# Minibinder mutations against an endonuclease

The binder covered a stretch of the endonuclease where strands, helices and loops presented a mixture of aromatic, aliphatic and charged side chains. All structures and outcomes described here were computed, and none was verified by experiment.

Target sequence: MQISKISNRCGNYERIATLELGTGLRAIVADMKLREKERRTEVAPGLEVHTTSKRLRCFANHGTTCSSCGLEATHFAVERTATKKGSDGPFHMNMWGFRDGEEVIFTHDHTVSRANGGADAQHNMTTMCGPCNWEKGLRERV

Starting binder sequence: MKGKSIAEMTNEELEELIKEIKEKVEKLKEKLDGDDLSDDDYDYHEFEIEYYEYVIKHIERILAQ

Co-folded model of the target and the binder:
Amino acid sequence: MQISKISNRCGNYERIATLELGTGLRAIVADMKLREKERRTEVAPGLEVHTTSKRLRCFANHGTTCSSCGLEATHFAVERTATKKGSDGPFHMNMWGFRDGEEVIFTHDHTVSRANGGADAQHNMTTMCGPCNWEKGLRERV
Amino acid sequence: MKGKSIAEMTNEELEELIKEIKEKVEKLKEKLDGDDLSDDDYDYHEFEIEYYEYVIKHIERILAQ
Repeated sequence: MQISKISNRCGNYERIATLELGTGLRAIVADMKLREKERRTEVAPGLEVHTTSKRLRCFANHGTTCSSCGLEATHFAVERTATKKGSDGPFHMNMWGFRDGEEVIFTHDHTVSRANGGADAQHNMTTMCGPCNWEKGLRERV
Repeated sequence: MKGKSIAEMTNEELEELIKEIKEKVEKLKEKLDGDDLSDDDYDYHEFEIEYYEYVIKHIERILAQ
């Protein structure tokens, strides 16, 4: 299990593992049949994370390729960000890819935004890389 | 600024955007310490923080050029 700490200009991330795409997707799929509000799954020995969220289900349901630009994700990371209470919160998973040697975060995107009345449901979601999603959201938010 | 991409923004506009995003991040961190979050809301707010910090890093690279 890899343990690393990510730092950026806005704060510190605590990354404690990376997972192959298949391993992360299997964890998400295994949890999709559990109660919607239950969230802790052991994705590796001794490592429990959030694996049953609408965001993560989007990746299992709609794939791991950006629907806008075609960038393919490469891995999941088990990580969390600092809160004002420190690192006491649960870990969750993010999906990442690479572009030009740098990690690119992936997200879910609402085809019709929630602000415009779109449902918070899988049929109104697609997988999108961060840069594509940011440009779309920026145009809509400002 | 509506409909304006990051590539179309001036350095002053980008600096103001970073300020706005940083304020959103601080509010999200306060929400993570709150009591009434569902597991799905907690997951989403943690992701939002990481997403916004990723965006700030991207803008700061542009400003450094």

The binder had 65 residues and two helices, the second supplying most of the contacts. Each candidate was made from the baseline, meaning the best design up to that point, and compared with it. All mutations were in the binder.

## Candidate 1

Glutamine in place of Asp33, isoleucine in place of Tyr42 and serine in place of Glu50 were expected to leave binding about as it was. Positions 33 and 42 let go of target Lys84, Lys85 and Pro90. Serine removed a negative charge beside target Glu79 and hydrogen-bonded to target Tyr13, His92 and Asn94, which may have offset those losses. The baseline stayed.

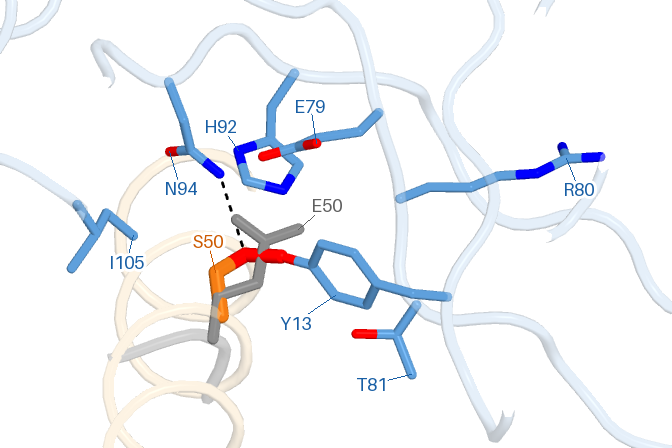
Serine in place of Glu50 near target Tyr13, Glu79, His92 and Asn94, with the old side chain gray, the new one orange and target residues blue. Only one of the repeated predictions is pictured each time, with dashes for its possible hydrogen bonds; the text counts only contacts that most of the models share.

## Candidate 2

The variant with methionine in place of Glu46, tyrosine in place of Phe47 and lysine in place of Glu53 was predicted to be the weaker binder. In the baseline, Glu46 had rested against target Arg80 and His92, Phe47 against target Arg55, Ile105 and Thr107, and Glu53 against target Cys10 and Tyr13. The variant could not be placed reliably, so its contacts offered no explanation.

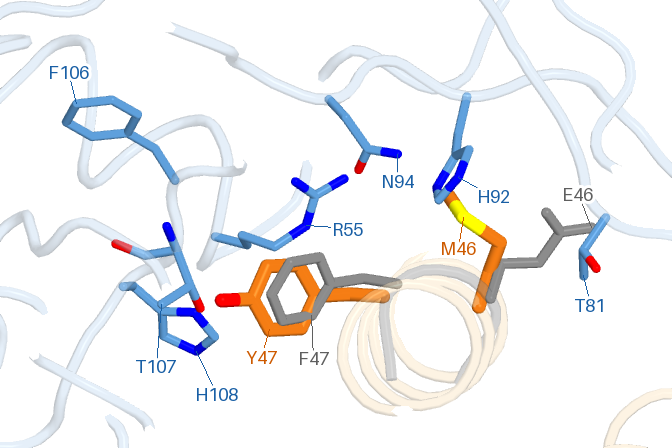
Tyrosine in place of Phe47 and methionine in place of Glu46, overlaid on the baseline's pose near target Arg55, His92 and Thr107.

## Candidate 3

If the binder took on tryptophan in place of Asp33, alanine in place of Tyr51 and tyrosine in place of Glu60, its predicted engagement was impaired. No dependable arrangement emerged. Alanine removed a ring that had lain against target Gly130 and Trp134, along with a hydrogen bond to target Asn133. Glu60 had paired with target Arg9 and Asp33 had touched target Lys84 and Lys85, so any of the mutations could have contributed.

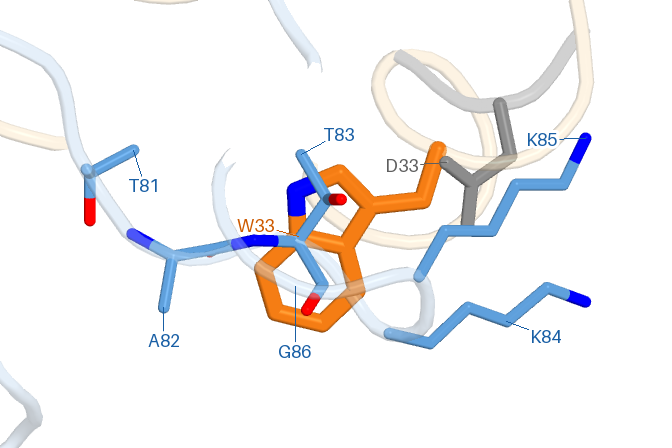
Tryptophan in place of Asp33, overlaid on the baseline's pose near target Thr83, Lys84 and Lys85.

## Candidate 4

With isoleucine in place of Met9, histidine in place of Lys29 and asparagine in place of Asp43, predicted binding fell. Asp43 had formed a salt bridge with target Arg55 and hydrogen bonds with target Ser53 and His92. Asparagine has a similar shape but no charge, making the salt bridge a plausible loss. However, the new complex was uncertain, and Met9 had also contacted target Leu138.

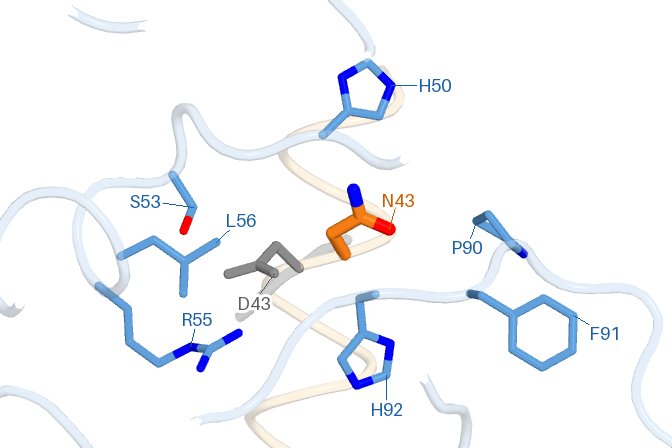
Asparagine in place of Asp43 near target Ser53, Arg55 and His92.

## Candidate 5

Proline in place of Glu46 was modelled as a probable wash. Glutamate had touched target Arg80 and His92 and hydrogen-bonded to the backbone of target Thr81, which proline only grazed. The binder shifted: its Ile6, Leu17 and Ile21 left target Trp134, while its N-terminal backbone bonded to target Arg141 and Val142, perhaps in compensation. The mutation was not kept.

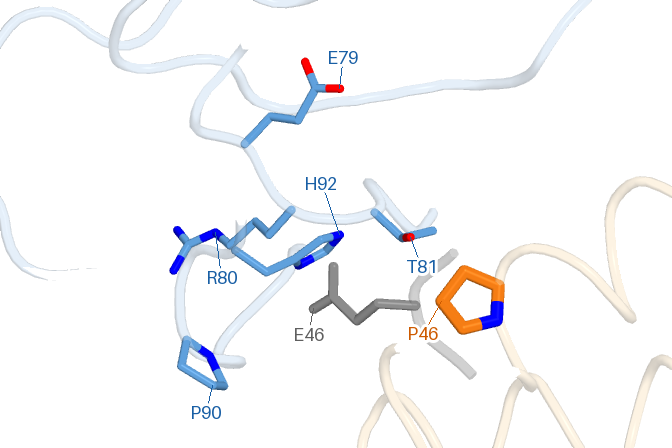
Proline in place of Glu46 near target Arg80, Thr81 and His92.

## Candidate 6

Next came phenylalanine in place of Tyr42 and tyrosine in place of both Glu46 and Phe47. The predicted call was reduced binding. The original residues had met target Pro90, His92 and Ile105, respectively, but the variant's placement was too uncertain to read. Candidate 2 had also enlarged position 47 to tyrosine and replaced Glu46, which hinted at crowding without isolating a cause.

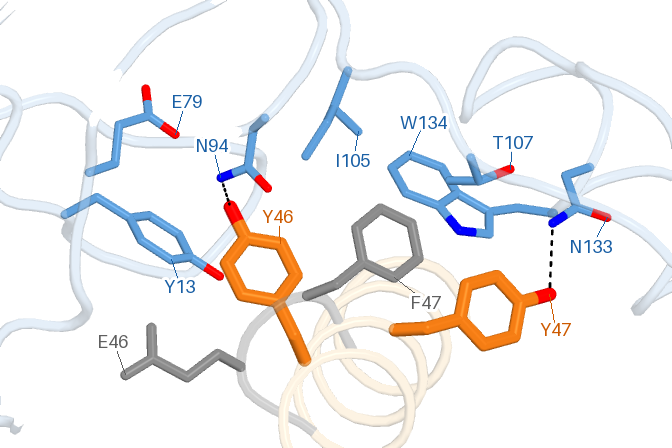
Tyrosine in place of Glu46 and Phe47, with target Tyr13, Ile105, Thr107 and Trp134.

## Candidate 7

Glycine in place of Ser5, aspartate in place of Tyr44 and threonine in place of Glu46 were expected to improve binding. The compact threonine sat against target Thr81 and His92, position 44 released target His108, and position 5 remained marginal. Elsewhere, binder Glu8 and Glu20 gained salt bridges to target Arg139 and Arg141, and binder Ile6 reached target Leu138. These gains may have outweighed losses such as binder Arg61's pairing with target Glu102. No mutation could be credited alone, and all three entered the baseline.

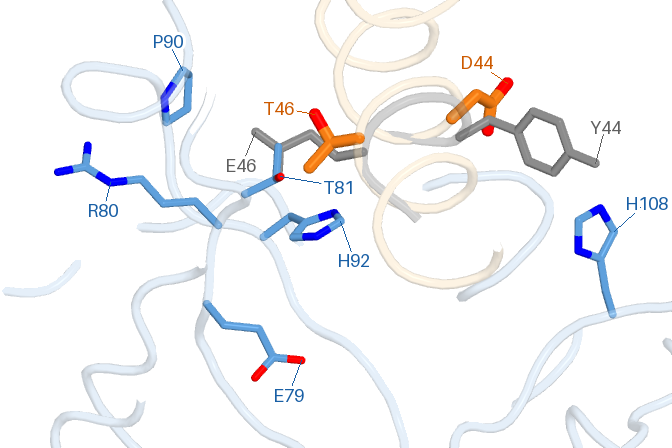
Threonine in place of Glu46 and aspartate in place of Tyr44, with target Thr81, His92 and His108.

## Candidate 8

The variant with valine in place of Glu8, glycine in place of Asp33 and methionine in place of Ile56 was computed to bind neither more strongly nor more weakly. Valine gave up the salt bridge to target Arg139, while positions 33 and 56 had little or no contact before or after. The binder moved, trading contacts at target Leu138 for others at target Thr81 and His50. The baseline was unchanged.

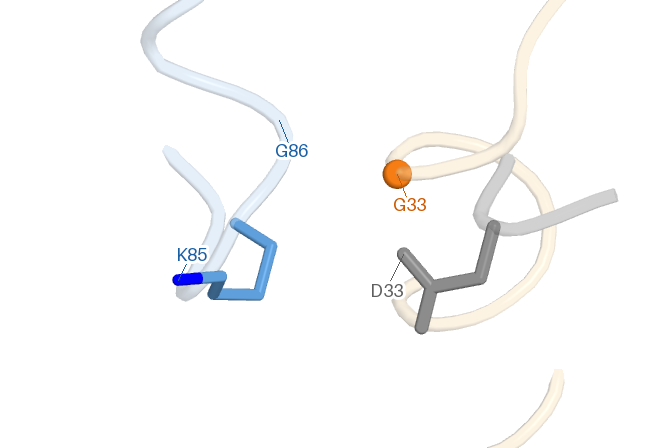
Glycine in place of Asp33 near target Lys85 and Gly86.

## Candidate 9

If the binder took on asparagine in place of Asp43, tryptophan in place of Phe47 and alanine in place of Ile49, its predicted engagement was severely impaired. Ile49 had only brushed target Thr81, but Asp43 and Phe47 had both engaged target Arg55. Removing a charge while enlarging the neighbouring ring may have disrupted that site, although no trustworthy complex was available to show it.

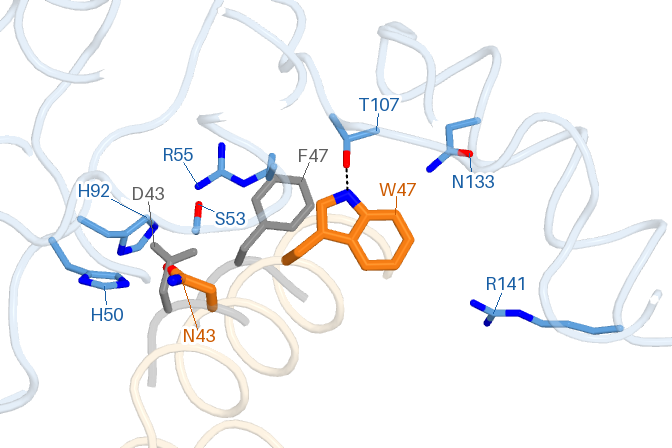
Tryptophan in place of Phe47 and asparagine in place of Asp43, with target Ser53, Arg55 and Thr107.

## Candidate 10

With tyrosine in place of Glu8, predicted binding fell. This loop position lost its salt bridge to target Arg139 and found no lasting partner, and binder Met9 left target Leu138. Candidate 8 had lost the same contacts without an overall penalty, so those losses did not fully explain the result.

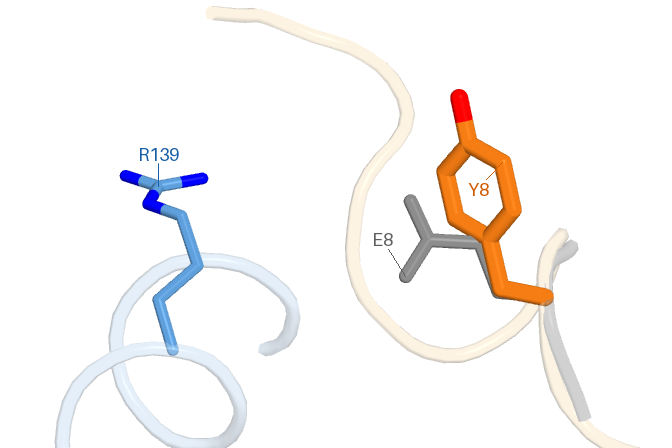
Tyrosine in place of Glu8, with target Arg139.

## Candidate 11

Tryptophan in place of Phe47, tyrosine in place of Glu50 and histidine in place of Val55 were modelled as a probable impairment. Tryptophan kept phenylalanine's partners. Tyrosine lay against target Tyr13 but lacked glutamate's hydrogen bonds to target His92 and Asn94. Histidine reached target Gly130, which binder Tyr51 no longer touched. The larger rings may have displaced better interactions than they supplied.

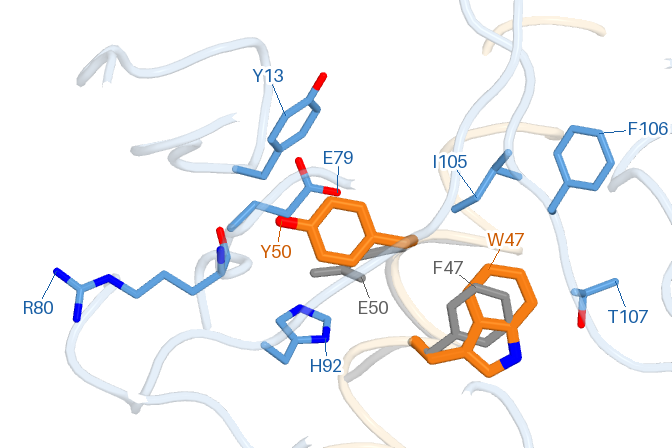
Tyrosine in place of Glu50 and tryptophan in place of Phe47 near target Tyr13, His92 and Ile105.

## Candidate 12

For methionine in place of Lys57, the predicted call was enhanced binding. Both side chains only skimmed target Arg9 from the second helix, so direct contact explained little. Removing a positive charge near that arginine may have eased repulsion. Binder Arg61 also regained its salt bridge with target Glu102, and binder Glu30 reached target Lys84. The methionine was carried forward.

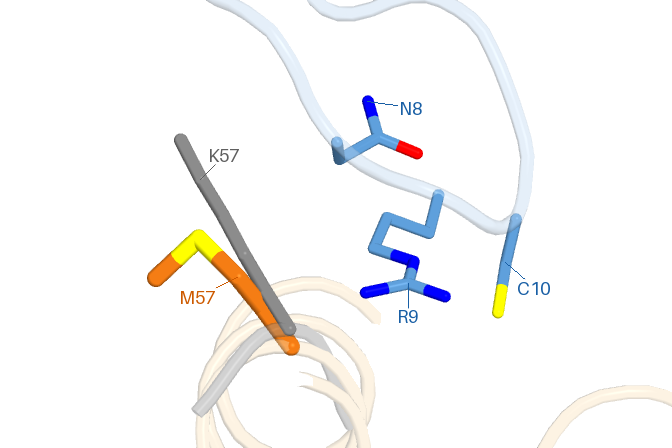
Methionine in place of Lys57 near target Asn8, Arg9 and Cys10.

## Candidate 13

Isoleucine in place of Leu17, lysine in place of Val55 and alanine in place of Ile59 were expected to weaken binding. The binder shifted, and position 55 moved from target Trp134 to target Leu138, which binder positions 6 and 17 no longer touched. Position 59 had no stable target partner in either form, so any effect there probably came through the binder's own packing.

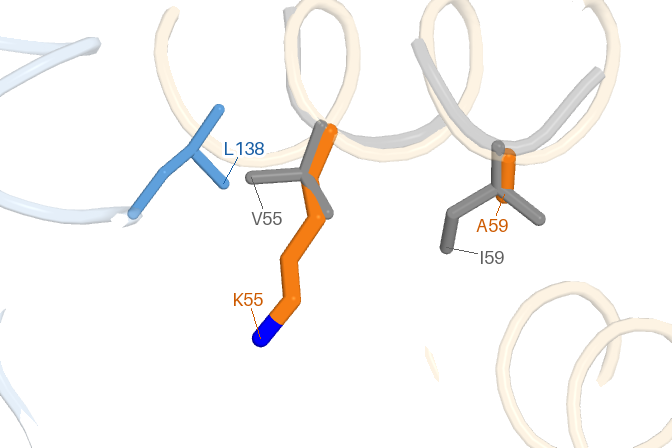
Lysine in place of Val55 and alanine in place of Ile59, with target Leu138 and the old binder overlaid on the new pose.

## Candidate 14

The variant with alanine in place of Glu23, glutamine in place of Tyr54 and lysine in place of Val55 was predicted to be the stronger binder. Glutamine retained tyrosine's contacts with target Trp96, Ile105 and Trp134, though not its hydrogen bond to the backbone of target Glu103. Lysine, whose long hydrocarbon stem can lie along nonpolar surfaces, spanned target Trp134 and Leu138. Position 23 stayed off the interface. Given candidate 13, any benefit of lysine appeared to depend on context. All three mutations joined the baseline.

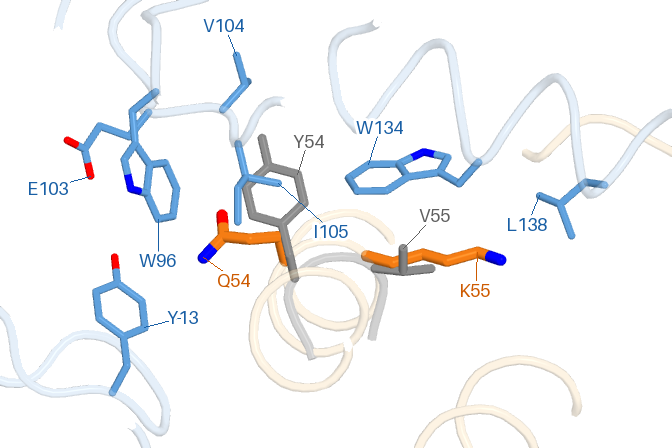
Glutamine in place of Tyr54 and lysine in place of Val55 near target Trp96, Ile105, Trp134 and Leu138.

## Candidate 15

If the binder took on methionine in place of His58, its predicted engagement was impaired. Both residues touched target Trp134, but a flat ring may have suited that tryptophan better than a flexible chain. Binder Tyr51 also lost its hydrogen bond to the tryptophan's backbone, and binder Lys55 left target Leu138.

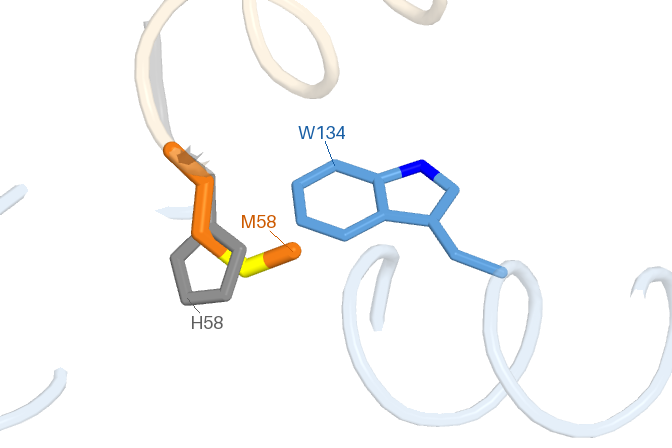
Methionine in place of His58 beside target Trp134.

## Candidate 16

With arginine in place of Gln54, predicted binding stayed about level. Arginine still touched target Trp96 and gained a salt bridge to target Glu103, but it left target Ile105 and Trp134 and approached the positive charge of target Arg15. These effects may have cancelled, and glutamine was retained.

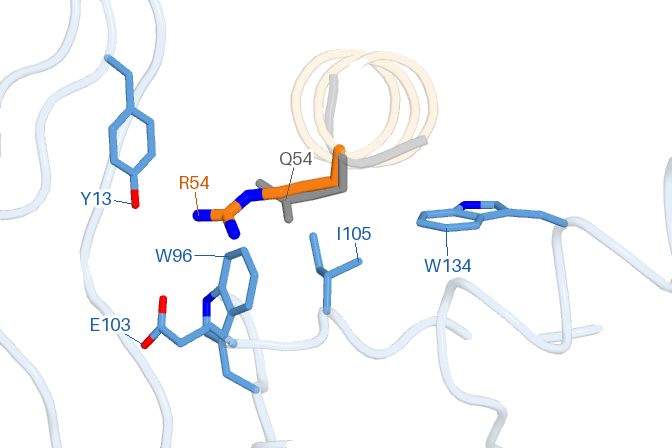
Arginine in place of Gln54 near target Trp96, Glu103 and Ile105.

## Final design and target preferences

The best design overall was candidate 14: MKGKGIAEMTNEELEELIKEIKAKVEKLKEKLDGDDLSDDDYDDHTFEIEYYEQKIMHIERILAQ

It combined the mutations of candidates 7, 12 and 14: Gly5, Ala23, Asp44, Thr46, Gln54, Lys55 and Met57. Its interface was modelled with confidence, and it was predicted to bind far better than the starting design.

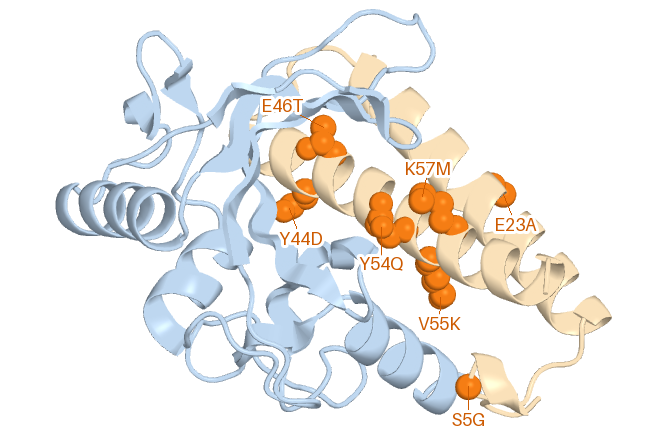
The final complex, with the target pale blue, the binder pale orange and side chains that differ from the start as orange spheres.

The predictions favored an interface carried by the binder's second helix. Around target Arg55, they favored a negative charge at binder position 43 and phenylalanine at 47. Near target His92 and Asn94, the best design used a small polar residue at 46 and a hydrogen-bonding one at 50. Around target Trp134, it used tyrosine at 51, histidine at 58, and side chains at 54 and 55 long enough to lie along the nonpolar surface. Binder Ile6, Met9 and Leu17 covered target Leu138, while acidic residues met the target's basic rim.

Single mutations supported methionine over lysine at 57, histidine over methionine at 58, and glutamate over tyrosine at 8. With less certainty, because the changes came in combinations, the predictions favored avoiding a neutral residue at 43, larger rings at 47, a bulky aromatic at 50, and alanine at 51.